The target was a response regulator receiver domain-containing protein from Chitinophaga niabensis.

Target sequence: MAQTYTSILIVDDDIDDAEMFQDALHFVDASVRCIFSKDGVAALKLLETSPQENLPDLIVLDMNMPRMNGKQCLQKIKASHKLSDIPVIIYSTSQLEEDVKQTHQMGALNFITKPSKFSDLVTIAKEILEGRCAFPS

Starting minibinder: MSPDAVILALFVEYFRNGRLSEEERARLAEAVEAIRERGPEDPEDEVELGRRVRRKAREAERVSGEERERILDEAEELIEEFDREQ

Predicted structure:
């Protein structure tokens, strides 16, 4: 089965969460390249300085980060002519419907609440890599 | 064996062999589908099991040979013990 995404930027200040997500992605597809940034400022610097051919084809973005939160980072990504076509999945402990609604309106591909179990994350990773993880509409 | 335990066991096999067989990939797909169809569940023990198994896998990355195999065998034993207690 062809994979939808092959290069994923994970933006999260929680290293345990980022490693868990990477483990799940690589378990489903070992060929996926994972890139980490600890916050939105670092992520934007990486993205703006990267050649077009090195840009990730998916960004997984935590909401609650110091210096620049996920909504601010999403806004800047979607306002950039260079970056706006890169799909962004919000990946957060939040379950607030307002956060889901706002990030959807801002152009996020989906909003995923961080699971506690690795097996649930493997299930999510499989859906992401199969291109089955988008807001319904 | 629960679909959660199946996934963890396959994760250990993936670390051991660097890949999954066609049969193991099919088992993975079945376990994933079972989780997708399952109703609400909140097993703190399975969260901790997954954490311990992943820690063993990282420890195994730092060693080779018999020590690596021993650590991965320990991860499998954690999964089997958890499954027996269900």
């Amino acid at each position: 089965m062809a994979q939808t995404y092959t290069s994923i930027l994970i933006v999260d200040d929680d290293i345990d969460d980022a490693e868990m997500f990477q483990d799940a992605l690589h378990f489903v597809d070992a060929s996926v390249r994972c890139i980490f940034s600890k916050d939105g400022v670092a992520a934007l610097k990486l993205l703006e300085t990267s050649p077009q051919e090195n840009l990730p084809d998916l960004i997984v973005l935590d909401m609650n980060m110091p210096r620049m939160n996920g909504k601010q980072c999403l806004q800047k990504i979607k306002a950039s002519h260079k970056l706006s076509d890169i799909p962004v999945i919000i990946y957060s402990t939040s379950q607030l419907e307002e956060d889901v609604k706002q990030t959807h309106q801002m152009g996020a591909l989906n909003f995923i609440t961080k699971p506690s179990k690795f097996s649930d994350l493997v299930t999510i990773a499989k859906e992401i890599l199969e291109g089955r993880c988008a807001f319904p509409s | 064996m629960s679909p959660d335990a199946v996934i963890l066991a396959l994760f250990v096999e993936y670390f051991r062999n660097g890949r999954l067989s066609e049969e193991e990939r099919a088992r993975l797909a079945e376990a994933v589908e079972a989780i997708r169809e399952r109703g609400p569940e909140d097993p703190e023990d399975e969260v901790e099991l997954g954490r311990r198994v992943r820690r063993k896998a990282r420890e195994a990355e730092r060693v080779s040979g018999e020590e690596r195999e021993r650590i991965l065998d320990e991860a499998e034993e954690l999964i089997e013990e958890f499954d027996r207690e269900q």

All structures and binding outcomes here were computed, and none was measured.

## Design 1: V32I

V32, in the binder's second helix, rested against target T123 and K126. Replacing it with isoleucine left the modelled interaction about as strong as before, and the starting sequence was kept. I32 held those contacts and also reached target V122, while binder R38 lost its salt bridge to target D120. The extra methyl group seemed to fit without offering a net gain.

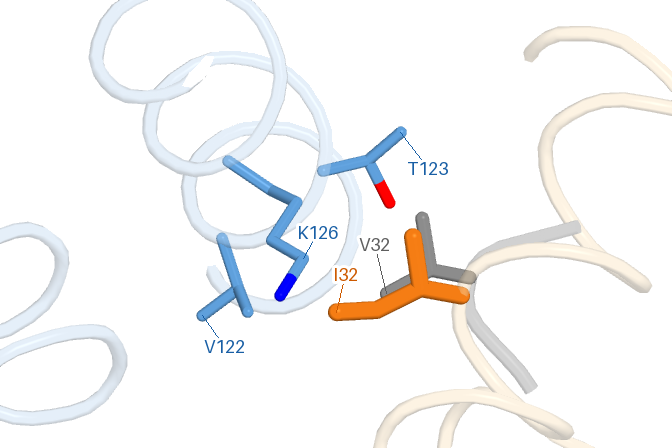
V32I beside target V122, T123 and K126, with the old side chain in gray, the new one in orange and target residues in blue. In every panel, a dashed line is a polar contact in that particular model; the text follows the consensus of the predictions, so the two can differ.

## Design 2: P40Y

P40, in the loop after the binder's second helix, had no consistent contact with the target. With tyrosine there, the design came out ahead in the prediction and became the best design so far. Y40 lay against target D120, T123 and I124, and binder I35 now reached T123 too. The ring probably covered surface that proline had left unused, although removing proline may also have let the loop settle differently.

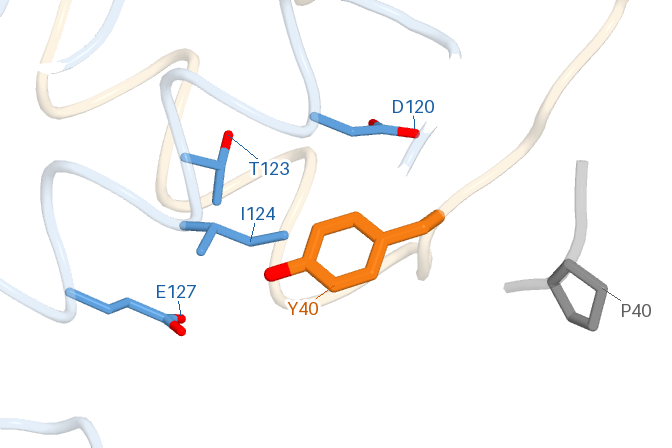
P40Y near target D120, T123, I124 and E127, with the old binder laid onto the new pose.

## Design 3: L20E and I35M

Binder L20, in the loop after the first helix, touched target F27, and I35, in the second helix, touched target S119 and T123. Together, L20E and I35M had a strongly negative predicted effect and were dropped. The complex could no longer be modelled reliably. A carboxylate is a poor replacement for leucine beside an aromatic ring, and flexible methionine may fit less snugly than isoleucine, but either substitution could have been responsible.

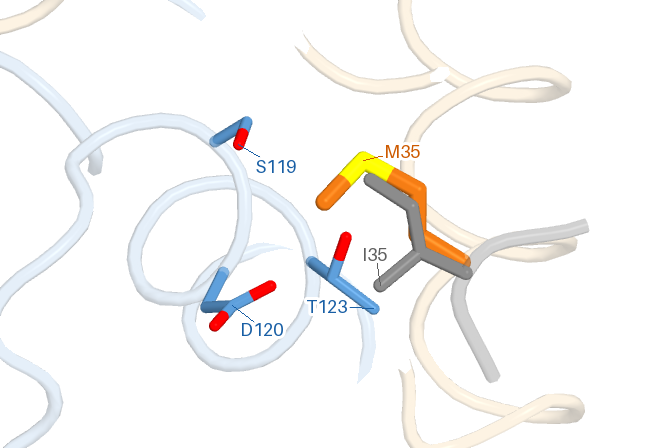
I35M laid onto the earlier design's pose, with target S119, D120 and T123.

## Design 4: L8P and L10E

Both substitutions fell in the binder's first helix, where L8 grazed target F118 and L10 leaned on target F27. The design finished far behind the best design so far in the prediction and was discarded. No dependable binding arrangement emerged. Proline tends to break a helix, and glutamate would bring charge into a hydrophobic contact, so each was a plausible cause.

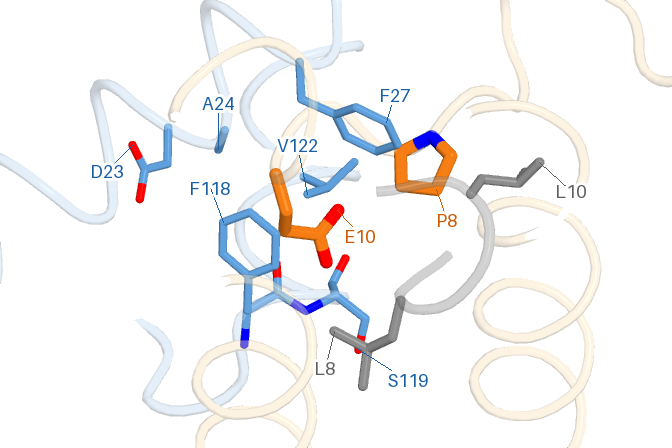
L10E and L8P laid onto the earlier design's pose, with target D23, A24, F27, F118, S119 and V122.

## Design 5: E33M

Binder E33 sat in the second helix without a regular partner on the target. The modelled interaction got weaker when it became methionine, so glutamate stayed. M33 found no partner either. Elsewhere, binder P43 moved against target K117 and binder R58 formed a salt bridge with target E19, leaving the setback unexplained by the contacts.

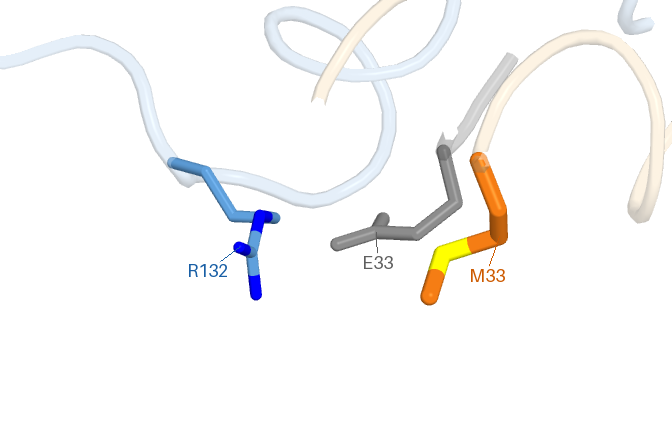
E33M shown with target R132.

## Design 6: E41A

The backbone of binder E41, in the loop next to Y40, hydrogen-bonded to target K117 and D120. The predicted effect of alanine was negative, and it was not kept. A41 retained the bond to K117 but lost the one to D120, while the R58 salt bridge to target E19 appeared again. Because the lost bond had come from the backbone, a shift in loop geometry may have been the cause.

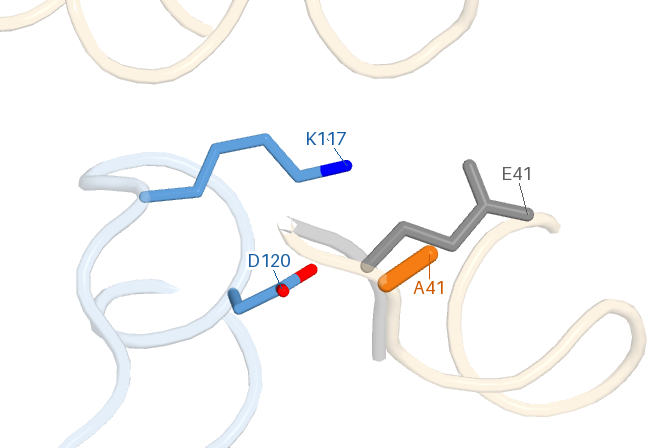
E41A with target K117 and D120.

## Design 7: V32L

This design put leucine at binder position 32, where valine still met target T123 and K126. It came out behind in the prediction, and valine remained. Like isoleucine, L32 added target V122 to its contacts. Binder P43 gained contact with target K117, but binder L10 lost target F27. Leucine branches farther from the backbone than valine or isoleucine, and that shape may have nudged the helices out of their earlier fit.

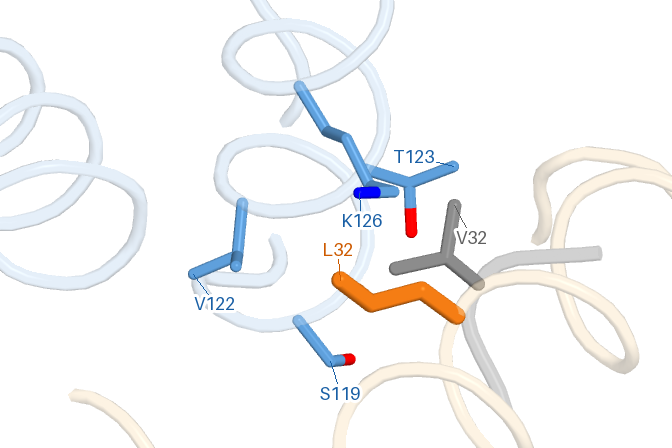
V32L among target S119, V122, T123 and K126.

## Design 8: I7Y, R38E and P43A

Binder I7, in the first helix, nestled against target S119 and V122. R38, in the second, formed a salt bridge with target D120 while lying near the like-charged K117, which loop residue P43 only brushed. With all three substituted, the modelled interaction got much weaker, and none was carried forward. The binder's placement became uncertain. Tyrosine may have crowded the space at position 7, and E38 would have faced D120 with a like charge, but the individual effects could not be separated.

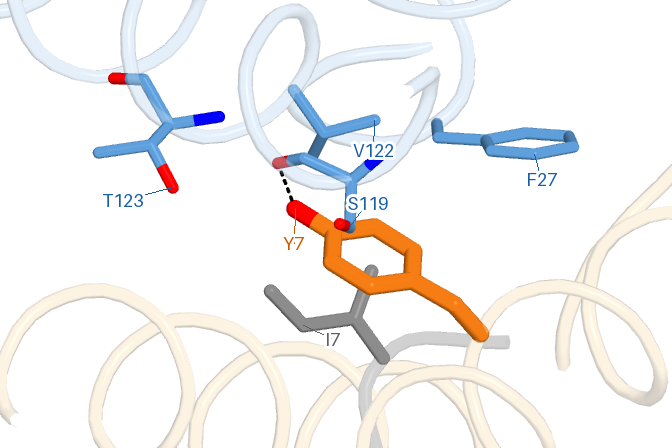
I7Y with target F27, S119, V122 and T123.

## Design 9: I7F, I35A and V47N

Three aliphatic binder residues changed here: I7, which touched target S119 and V122; I35, which touched S119 and T123; and V47, in the third helix, which touched S116 and K117. The predicted effect was large and negative, so the best design so far stood. No trustworthy complex was obtained. Added bulk at 7, lost packing at 35 and a polar group at 47 could each have hurt. Both designs with an aromatic residue at 7 had fared badly, though neither tested it alone.

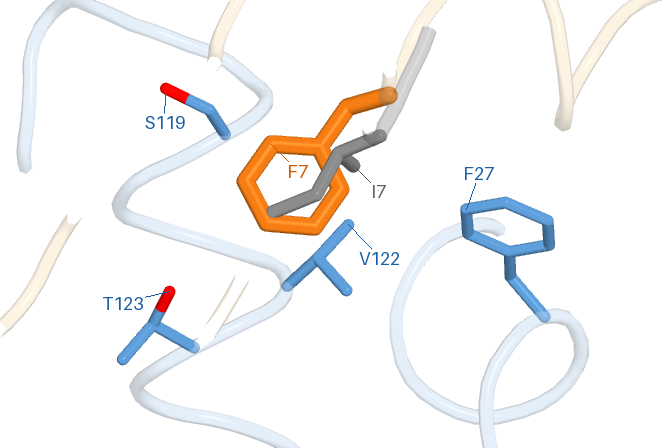
I7F with target F27, S119, V122 and T123.

## Design 10: D42L

Binder loop residue D42 lay against target S116 and hydrogen-bonded to its backbone, despite being near the like-charged target D120. Leucine put the design far behind in the prediction and was rejected. The model gave no reliable position for the binder. Leucine's side chain cannot form that hydrogen bond, and its hydrophobic bulk may also have suited this polar spot or the loop's shape poorly.

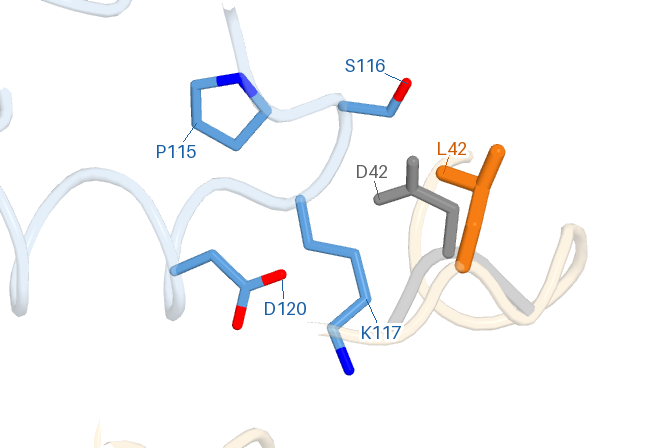
D42L with target P115, S116, K117 and D120.

## Design 11: Y14I

Y14, in the binder's first helix, lay against target F27 and hydrogen-bonded to the backbone of target H26. Substituting isoleucine made the modelled interaction weaker, so tyrosine was retained. I14 still touched F27, and binder I7 now did too, but the H26 bond was gone. Binder L20 also lost contact with F27, and binder R25 lost its hydrogen bond to the F27 backbone. Tyrosine's ring and hydroxyl probably helped seat this whole end of the interface.

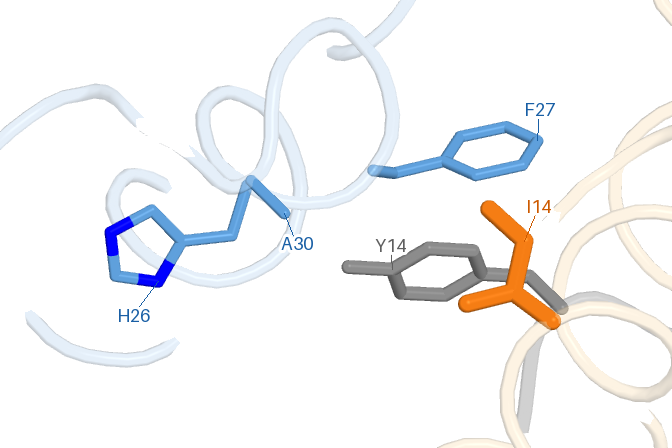
Y14I next to target H26, F27 and A30.

## Design 12: E41G and D83E

Binder E41 still made its backbone hydrogen bonds to target K117 and D120, while D83, in the fourth helix, had no lasting target contact. E41G and D83E together had a positive predicted effect, giving a new best design so far. G41 kept the bond to D120 and gave up the one to K117, the reverse of alanine, and E83 stayed off the interface. Glycine's backbone freedom may have favored the D120 bond, but a contribution from D83E could not be excluded.

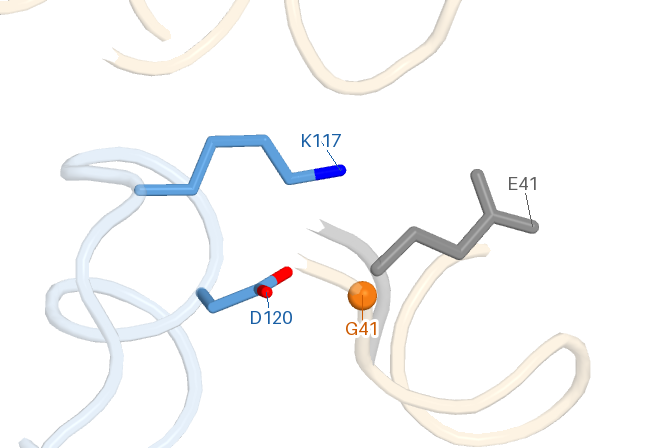
E41G with target K117 and D120.

## Design 13: A5L, F15M and P43N

Binder A5 and F15, both in the first helix, did not regularly meet the target, and loop residue P43 only skimmed target K117. With A5L, F15M and P43N, the modelled interaction got stronger, and all three were carried forward. L5 and M15 remained out of contact, N43 touched K117 just as lightly, and binder D42 lost its hydrogen bond and close packing with target S116. D42 also moved clear of target D120, perhaps easing repulsion, but the contacts did not clearly explain the gain or single out a substitution.

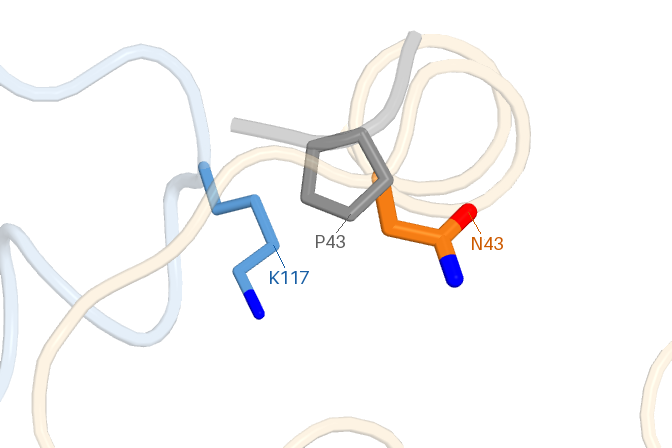
P43N beside target K117.

## Design 14: V32R and R54H

Binder V32 touched target T123 and K126. R54, in the third helix, lay across target M20 and F118 and formed a salt bridge with target D23. Changing both left the design level with the best design so far in the prediction, and it was not adopted. R32 kept valine's contacts and added V122, at the price of a positive charge near K126. H54 touched M20 and D23, trading the salt bridge for a hydrogen bond and losing F118, while binder D42 gained a hydrogen bond to target S116. Gains and losses may have cancelled.

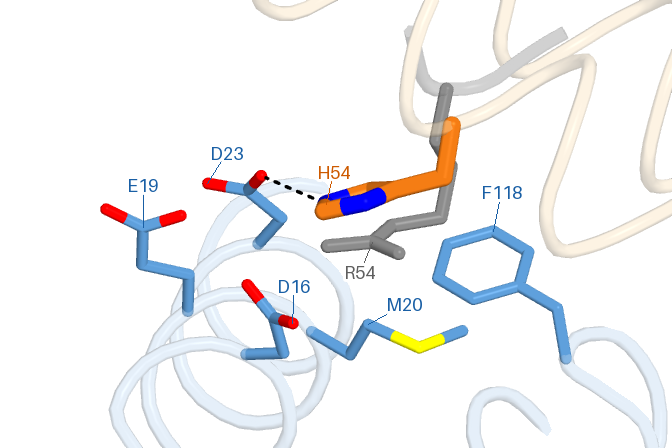
R54H with target D16, E19, M20, D23 and F118.

## Design 15: L28I

L28, in the binder's second helix, was one of the side chains around target F27. The predicted effect of isoleucine was neutral, and leucine stayed. I28 made the same contact, suggesting that hydrophobic cover mattered more here than the position of the branch.

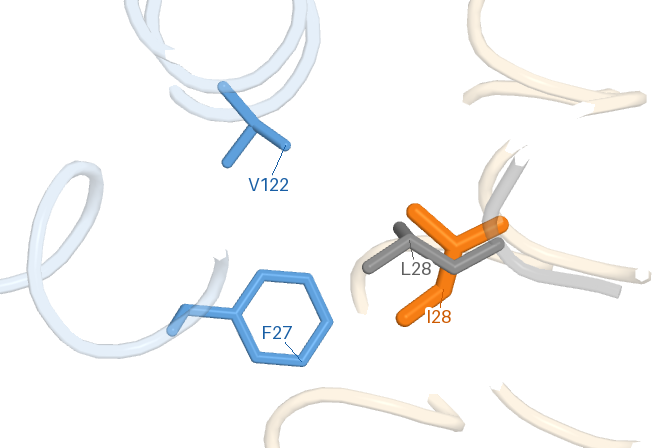
L28I with target F27 and V122.

## Design 16: D42P and E85R

By now binder D42 only grazed target S116, and E85, in the fourth helix, had no persistent target contact. D42P with E85R left the modelled interaction essentially unchanged, and neither was kept. Neither new side chain engaged the target, though the backbone of binder G41 regained a hydrogen bond to target K117. Unlike leucine earlier, proline entered a loop in which D42 had already lost its S116 bond, which may explain the tolerance.

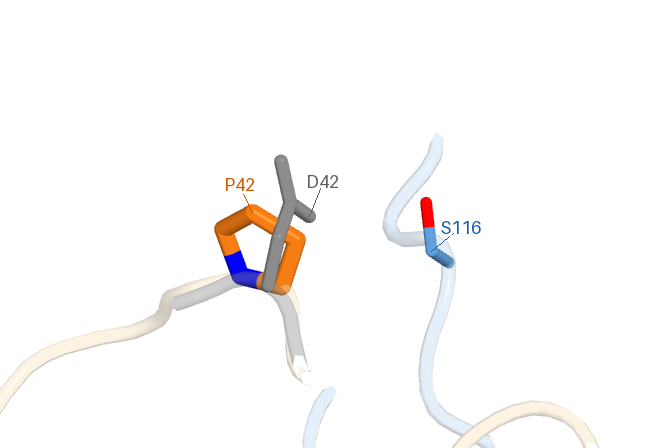
D42P near target S116.

## The final design

Design 13 was the best overall and came out far ahead of the start in the prediction. It carried A5L, F15M, P40Y, E41G, P43N and D83E.

Final sequence: MSPDLVILALFVEYMRNGRLSEEERARLAEAVEAIRERGYGDNEDEVELGRRVRRKAREAERVSGEERERILDEAEELIEEFEREQ

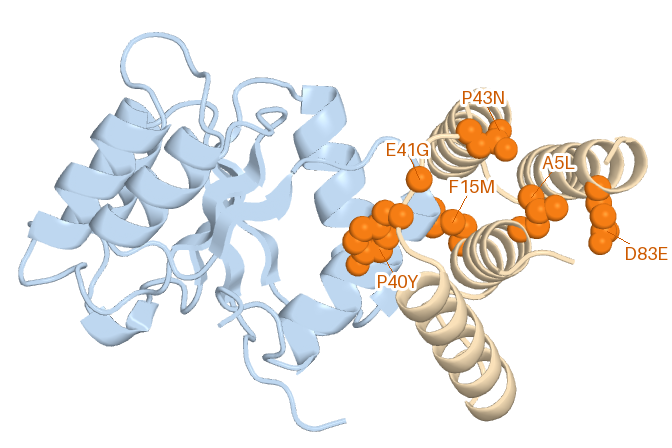
The whole final complex, with the target in pale blue, the binder in pale orange and side chains that differ from the start as orange spheres.

## What the predictions favor

The predictions favored hydrophobic cover for target F27, supplied by binder L10, F11, L20 and L28, with tyrosine at 14 adding a hydrogen bond to the H26 backbone. Along the target helix from F118 to E127, they favored aliphatic residues at binder 7, 32 and 35 and tyrosine at 40, against D120, T123 and I124. P40Y was the only substitution shown to help on its own. In the adjoining loop, the better designs kept a backbone hydrogen bond from position 41 to D120, ultimately with glycine.

Binder V47 covered target S116 and K117. Salt bridges completed the modelled interface, linking binder D4 and E46 to K117, R36 to E127, R38 to D120, R54 to D23 and R58 to E19, although none was tested alone.

The predictions argued against leucine at 32 or 42, isoleucine at 14, methionine at 33 and alanine at 41. On evidence from combined substitutions only, they also discouraged acidic residues beside target F27 or at binder 38, proline within the first helix, aromatic residues at 7, and replacing I35 or V47.